Replacing residues in a minibinder against a histidine kinase

The starting design is a helical minibinder of 84 residues, set against a histidine kinase from Bacilli. The target sequence may cover only one domain of the kinase.

Target: MSEGKLSELISPEAIVNFETGAIKASTLDSIINLLPFEMGFCDADDIFRWYSNNPDRVHGRRKEAIGCHVLELHPRVAHHVEKLLNDFRSGARDDWEFWFPKRSGEEAGQIYQKFMAVRDENGKYLGCMDVTVNIDLFQGKEGKNTPETIDEFIAVNPK

Starting binder: VTREEVIEALKEIGFDDEEHVEILLDHFEEEELDAIYNSLEKAKEYDDVDYAFLSLAIMIDYNDPDNDPAFDALEELFEEVMAR

Predicted starting complex, target first:
Amino acid sequence: MSEGKLSELISPEAIVNFETGAIKASTLDSIINLLPFEMGFCDADDIFRWYSNNPDRVHGRRKEAIGCHVLELHPRVAHHVEKLLNDFRSGARDDWEFWFPKRSGEEAGQIYQKFMAVRDENGKYLGCMDVTVNIDLFQGKEGKNTPETIDEFIAVNPK
Amino acid sequence: VTREEVIEALKEIGFDDEEHVEILLDHFEEEELDAIYNSLEKAKEYDDVDYAFLSLAIMIDYNDPDNDPAFDALEELFEEVMAR
């Protein structure tokens, strides 16, 4: 066995124990990929480490980007990204968000994007995550669309 | 908002070269003007021209990542502000 070294590798078949429950790592990955939230993460050294593998991403991602310095991935805006990440690292900012209409192509709609500093319980900077979502799926959902009777409940929740 | 209101908001943060402003805005449609304007107002409120640059750059990239003329105009406007 590995002497004097703890294993940090987790098989996709491994069960991860959280405070709120246990789940197989590959099952958790599948759950994340069902959400309408596209995510990415670069670590505290600005190395791109992971992205959610959603089937219909607004912003395309490539496996080859994993392990690259994030500034090398965004040469046109590298200065501005560097400033943002340094602000996160120093604590000058904790997030950055904006939203805009995407006019055309696949996944057209109202796009919301947010970058967030990820910190541990002691405030140590762990890296930056981004989330992108097409918020059209929420528009127009107002009032009530729930069953009022047991018959209505059965109709919208078939066996 | 109107195109003229966006042009004025650009001038207020230092993006005032008329040729580059026209090139930049020719690549945006009318439905994008409110988002541009809001980003410029936030940049002014924060006194942070990098916020404006990133917001506009991301909007260009999402709709046409190969739009070199729009990116070049935005870069020239930003560089001129930083040279002051």

All structures and outcomes here are computed predictions, and no binding has been measured.

The binder's fourth helix lies across the target's Val77, His80, Lys83, Trp96, Phe98 and Phe100. On one side, the third helix and nearby loops meet target Phe100, Pro101 and Arg103. On another, the fifth helix reaches target Arg76, His79 and His80. Each mutant is made from, and compared with, the best design so far, called the baseline.

Problem: Binder Leu54, in the fourth helix, rests against target Val77, His80 and Trp96. What does Leu54Ile do?

Solution: Predicted binding is about the same, so leucine stays. Ile54 keeps His80 and Trp96 but loses Val77, while binder Ser55 gains target Phe98 and binder Glu29 forms a salt bridge with target Arg103. A hydrophobic side chain of equal size seems to serve, despite different branching.

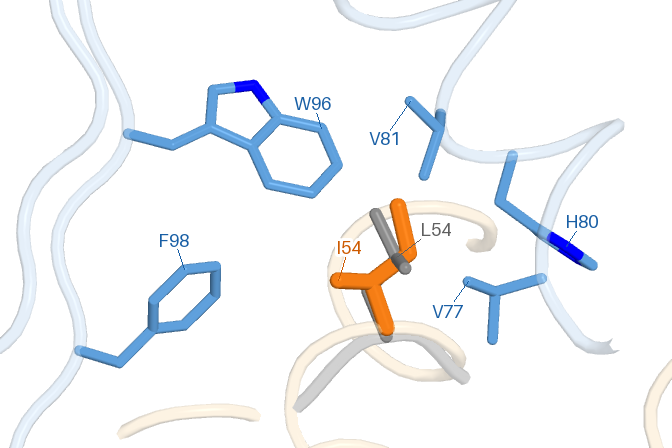
Leu54Ile, with the old side chain in gray, the new one in orange, and target Val77, His80, Val81, Trp96 and Phe98 in blue. These views use one predicted model apiece and draw its polar contacts as dashes; the description keeps to bonds found in a majority of the models.

Problem: One turn along the helix, binder Ile58 touches target Trp96 and Phe98. How does Ile58Val fare?

Solution: It is a poorer predicted binder and is set aside. Val58 touches target Phe98 and Phe100 but no longer Trp96. With one carbon fewer, it probably fills less of the space beside these rings.

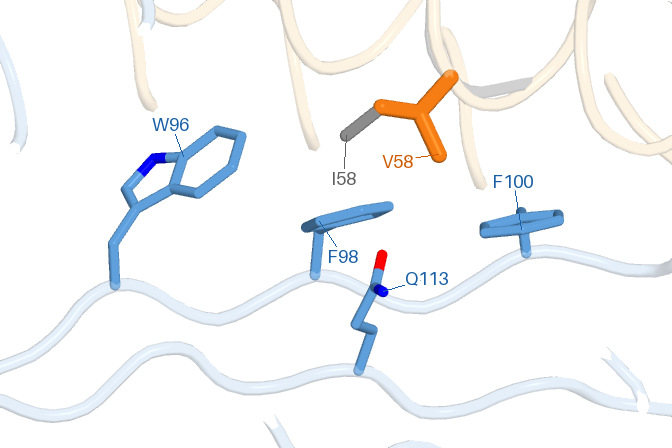
Ile58Val beside target Trp96, Phe98, Phe100 and Gln113.

Problem: Binder Asp50, early in the fourth helix, hydrogen-bonds to target His80 and lies against Lys83. What follows from Asp50His?

Solution: The replacement is predicted to boost binding greatly, and this mutant becomes the baseline. His50 keeps both interactions and also reaches target His79. Elsewhere, binder Phe71 gains target Val77, while binder Asp72 and Glu75 lose their salt bridges to target Arg76. The imidazole ring likely suits this patch because it can hydrogen-bond while covering more surface.

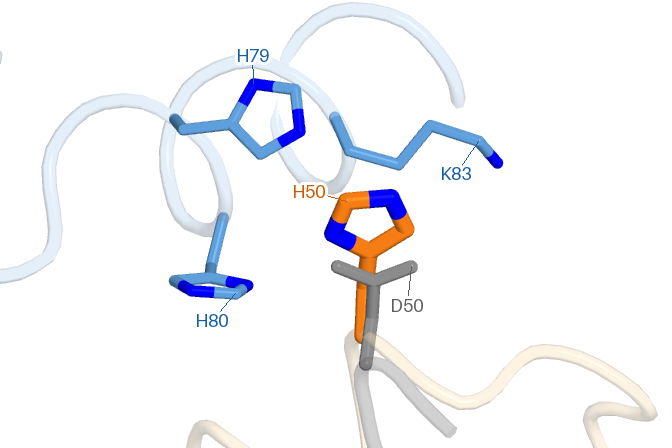
Asp50His with target His79, His80 and Lys83.

Problem: Binder His50 now touches target His79 and Lys83 and hydrogen-bonds to His80. What is the effect of His50Gln?

Solution: This mutant underperforms in silico by a wide margin, so histidine stays. Gln50 retains only Lys83, and a new hydrogen bond from binder Tyr51 to target Arg93 does not make up the difference. Glutamine also lacks aspartate's charge, which suggests that histidine's advantage lies in the fit of its ring.

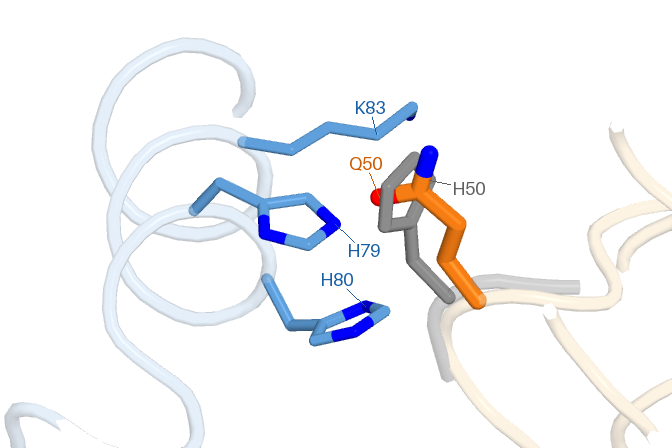
His50Gln with target His79, His80 and Lys83.

Problem: In the fifth helix, binder Phe78 leans on target His79 and His80. How does Phe78Tyr compare?

Solution: It is predicted to weaken binding and is dropped. Tyr78 keeps both neighbors and adds a hydrogen bond to His79, while binder Ile58 loses target Trp96. The local contacts do not explain the result, though the hydroxyl may shift the binder a little.

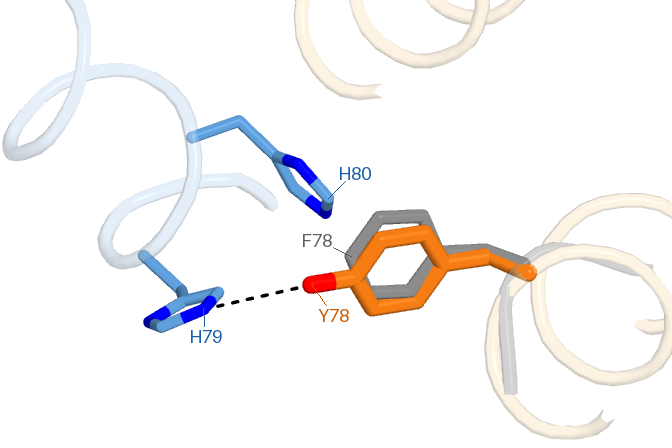
Phe78Tyr next to target His79 and His80.

Problem: In the baseline, binder loop residue Tyr62 touches target Arg76 and Val77, and its backbone hydrogen-bonds to Arg76. What happens with Tyr62Met?

Solution: Computed binding hardly moves, and tyrosine is retained. Met62 lies against target Val58, His59 and Phe100 instead. Binder Asp72 and Glu75 regain their salt bridges to target Arg76, while binder Phe71 loses target Val77. The loop appears to have alternative resting places of similar value.

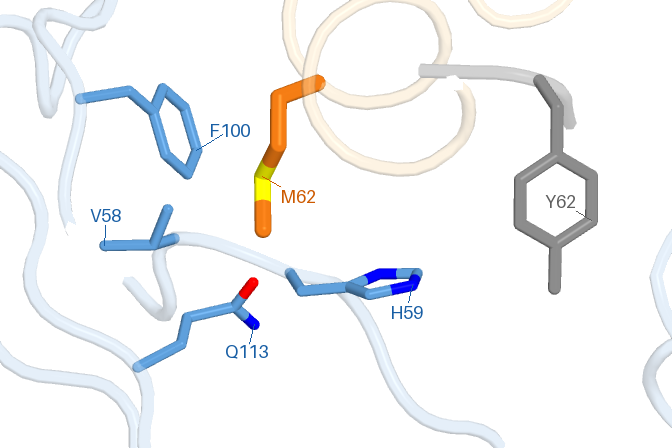
Tyr62Met, with the old binder laid onto the new pose, near target Val58, His59, Phe100 and Gln113.

Problem: Binder Glu29, in the loop before the third helix, lies against target Arg103 and forms a salt bridge with it. What does Glu29Asp bring?

Solution: The replacement is computed to be neutral and is not carried forward. Asp29 keeps the same interactions, and binder His50 adds packing against target His80. The long, flexible arginine can presumably meet an acid of either length.

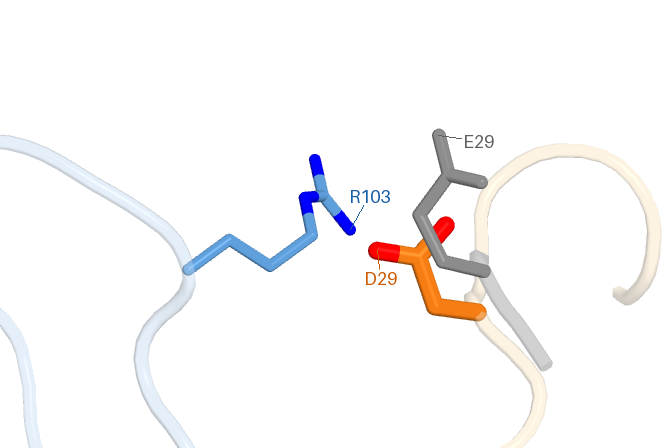
Glu29Asp beside target Arg103.

Problem: Binder Ile58 touches target Trp96, Phe98 and Phe100 in the current baseline. How does Ile58Leu turn out?

Solution: It performs about equally in silico, so isoleucine remains. Leu58 loses Trp96, and binder Ala35 loses target Phe100, but binder Asp48 gains target Trp96, and binder Tyr51 and Leu54 gain target Phe98. Valine also loses Trp96, so hydrophobic bulk may matter more here than that particular contact.

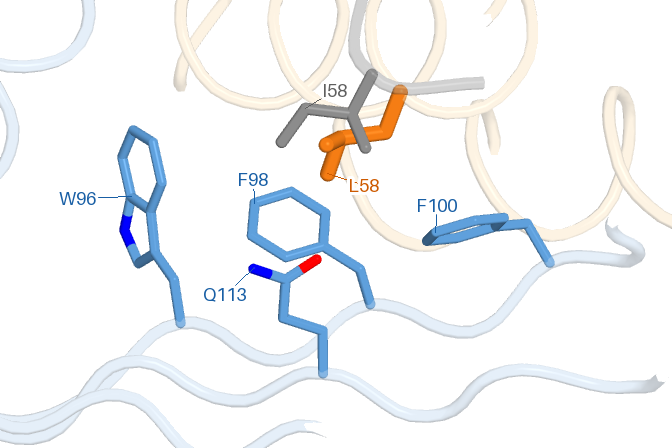
Ile58Leu beside target Trp96, Phe98, Phe100 and Gln113.

Problem: Binder Phe71, in the fifth helix, covers target Arg76 and Val77. What comes of Phe71His?

Solution: Predicted binding stays level, and the baseline stands. His71 touches only Arg76, and the salt bridges from binder Asp72 and Glu75 to that arginine return. They may offset the lost hydrophobic contact.

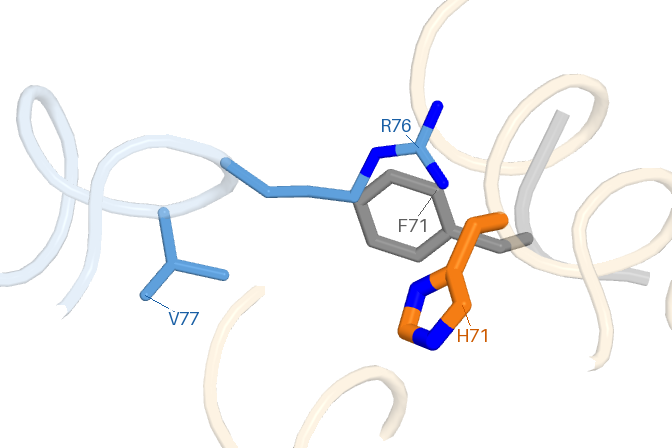
Phe71His with target Arg76 and Val77.

Problem: Binder Tyr62 sits against target Arg76 and Val77, with a backbone hydrogen bond to the arginine. What does Tyr62Glu do?

Solution: It is predicted to diminish binding and is discarded. Glu62 hydrogen-bonds to target His59, touches Phe100 and forms a salt bridge with Lys102. Since methionine is tolerated in much the same place, the cost of stripping water from a charged group may outweigh these polar contacts.

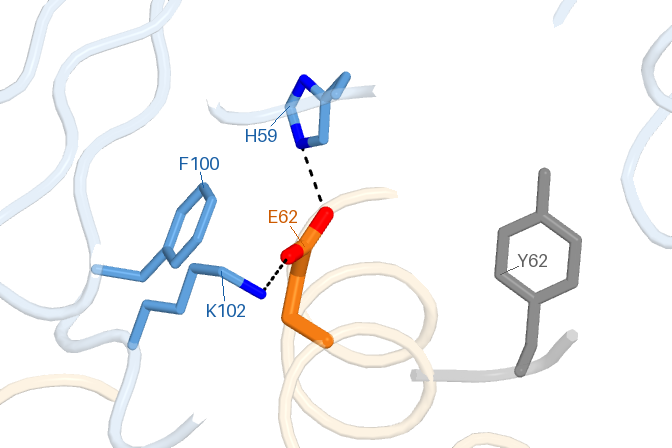
Tyr62Glu, with the old binder laid onto the new pose, near target His59, Phe100 and Lys102.

Problem: Binder Leu54 now nestles among target Val77, His80, Val81 and Trp96. How does Leu54Phe compare?

Solution: It is neither a better nor a poorer predicted binder, so leucine is kept. Phe54 trades His80 and Val81 for target Phe98 and Phe115. Binder Tyr46 gains hydrogen bonds to target Asp95 and the Glu97 backbone, but binder Ile58 loses target Trp96 and Phe98. The larger ring seems to redistribute contacts without a net gain.

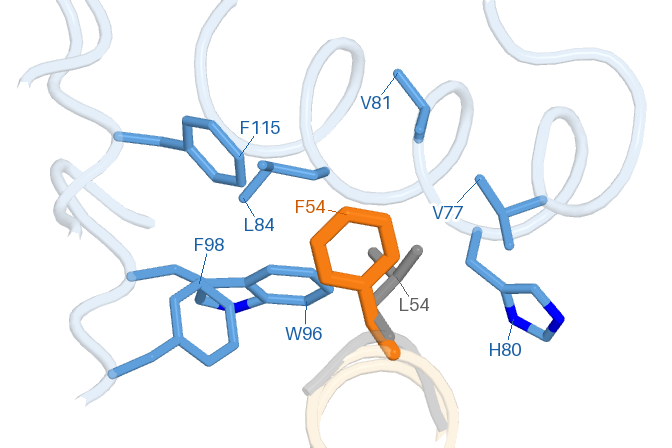
Leu54Phe among target Val77, His80, Val81, Leu84, Trp96, Phe98 and Phe115.

Problem: In the baseline's fourth helix, Tyr51 touches target Leu84 and Trp96 and hydrogen-bonds to Asp87. What is the result of Tyr51Phe?

Solution: The replacement is computed to be strongly unfavorable, and tyrosine stays. Phe51 still touches Leu84 and Trp96 and adds target Arg93, but it has no hydroxyl to offer Asp87. That hydrogen bond probably anchors this end of the helix.

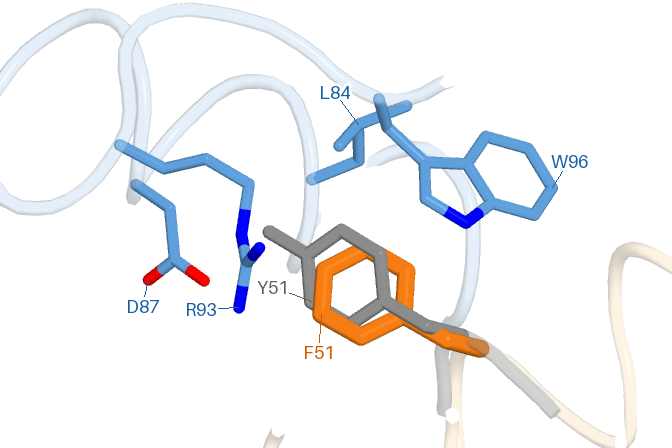
Tyr51Phe with target Leu84, Asp87, Arg93 and Trp96.

Problem: Binder Tyr46, in the third helix, lies along target Arg93 and hydrogen-bonds to it through its own backbone. How does Tyr46Leu fare?

Solution: It is a much poorer predicted binder and is not adopted. Leu46 only grazes Arg93, although binder Tyr51 gains a hydrogen bond to target Trp96. A flat aromatic ring likely gives the arginine a surface that the shorter, branched leucine cannot.

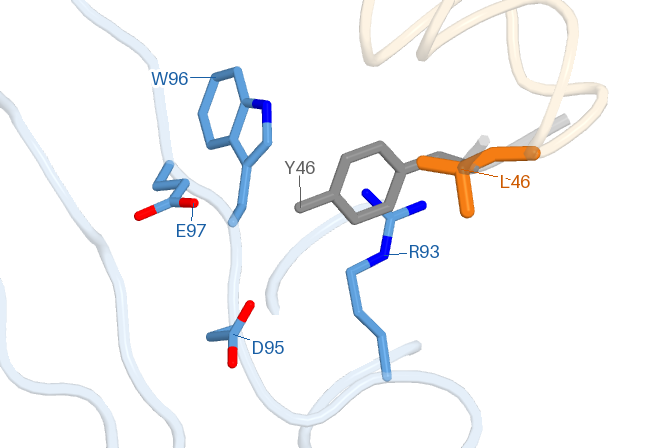
Tyr46Leu near target Arg93, Asp95, Trp96 and Glu97.

Problem: The ring of binder Phe71 contacts target Arg76 and Val77. What happens with Phe71Ala?

Solution: Modelled binding is essentially unchanged, and phenylalanine remains. Ala71 scarcely reaches Arg76, but binder Asp72 forms a salt bridge with that residue and binder Glu75 rests against it. Binder Asn63 also hydrogen-bonds to the backbone of target Pro101. As with histidine, neighbors seem able to compensate.

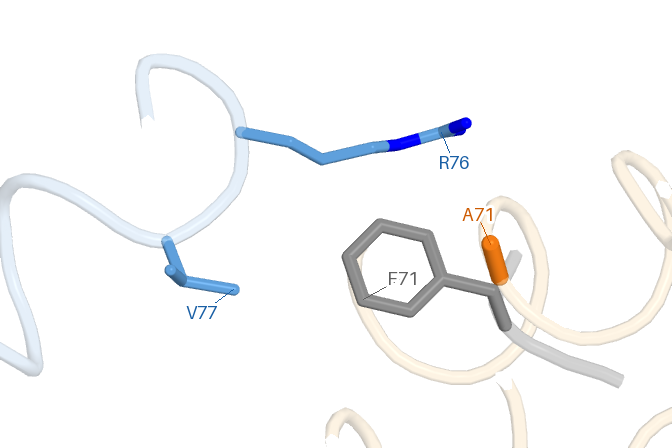
Phe71Ala with target Arg76 and Val77.

Problem: Binder Tyr46 meets target Arg93 through packing and a backbone hydrogen bond. What follows from Tyr46Phe?

Solution: This mutant outperforms the baseline in silico and takes its place. Phe46 stays against Arg93 without the hydrogen bond and also touches target Trp96, which binder Ile58 gives up. Taken with the leucine result, this suggests that the ring is what counts, and that it settles more easily beside Trp96 without a hydroxyl.

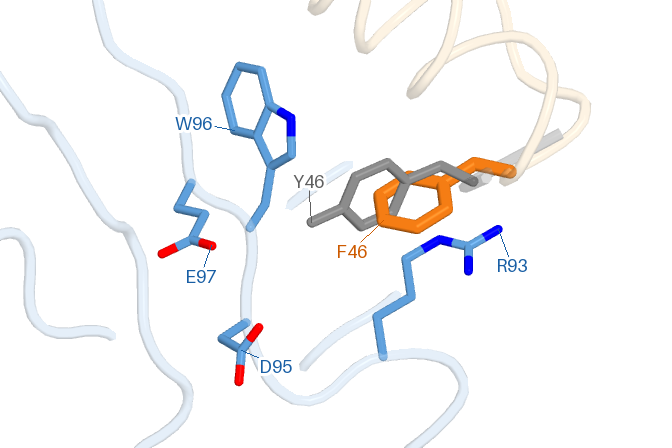
Tyr46Phe near target Arg93, Asp95, Trp96 and Glu97.

Problem: Binder Phe53, in the fourth helix, touches target His80. What is the effect of Phe53Met?

Solution: Little changes in predicted binding, so phenylalanine stays. Met53 keeps the His80 contact, binder Leu54 loses target Val77, and binder Tyr62 leaves target Arg76 and gains Val58 and His59. A flexible hydrophobic chain can apparently stand in for this ring.

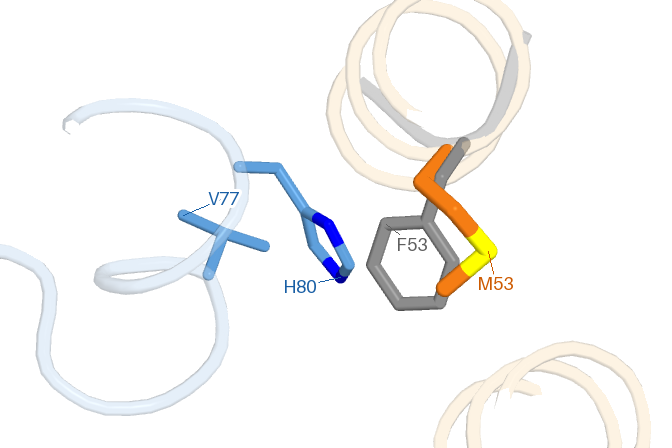
Phe53Met beside target Val77 and His80.

Problem: Binder Phe78 still rests on target His79 and His80. How does Phe78Trp turn out?

Solution: It is computed to be unfavorable and is left out. Trp78 touches the same histidines, so the contacts offer no explanation. Since tyrosine also underperforms, the site may have little room for anything larger than phenylalanine.

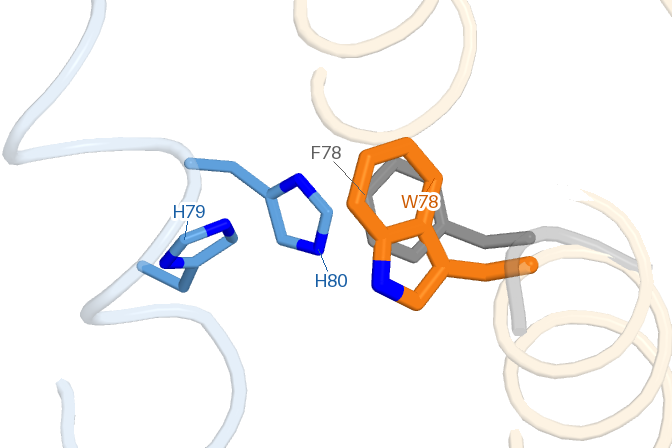
Phe78Trp next to target His79 and His80.

The best design overall is Asp50His + Tyr46Phe. It is a far better predicted binder than the starting design, and its interface is modelled with confidence.

Final binder: VTREEVIEALKEIGFDDEEHVEILLDHFEEEELDAIYNSLEKAKEFDDVHYAFLSLAIMIDYNDPDNDPAFDALEELFEEVMAR

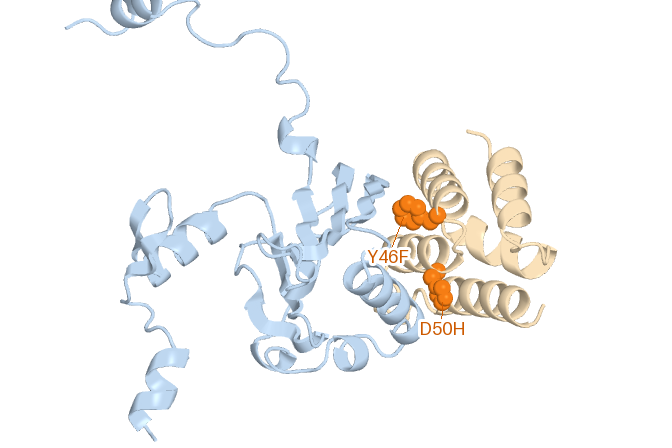
The final complex, with the target in pale blue, the binder in pale orange, and the side chains from Asp50His + Tyr46Phe as orange spheres.

The predictions favor a binder whose fourth helix carries the interface, helped by the end of the third. They favor histidine at binder position 50, against target His79, His80 and Lys83, and tyrosine at 51, where the hydroxyl reaches target Asp87. Binder position 46 does best with phenylalanine, beside target Arg93 and Trp96. Removing a tyrosine hydroxyl is thus predicted to strengthen binding at 46 and weaken it sharply at 51, apparently according to whether it has a partner.

Around these anchors, the predictions favor hydrophobic side chains of at least leucine's size at binder positions 54 and 58, facing target Val77, Trp96, Phe98 and Phe100, and phenylalanine at 78, facing target His79 and His80. There is more freedom at binder positions 29, 53 and 71, and position 62 accepts methionine as well as tyrosine.

The computed outcomes argue against leucine at binder position 46, aspartate or glutamine at 50, phenylalanine at 51, valine at 58, glutamate at 62, and tyrosine or tryptophan at 78. An added hydrogen bond or salt bridge does not by itself improve predicted binding, and the size and shape of the side chain appear to matter at least as much.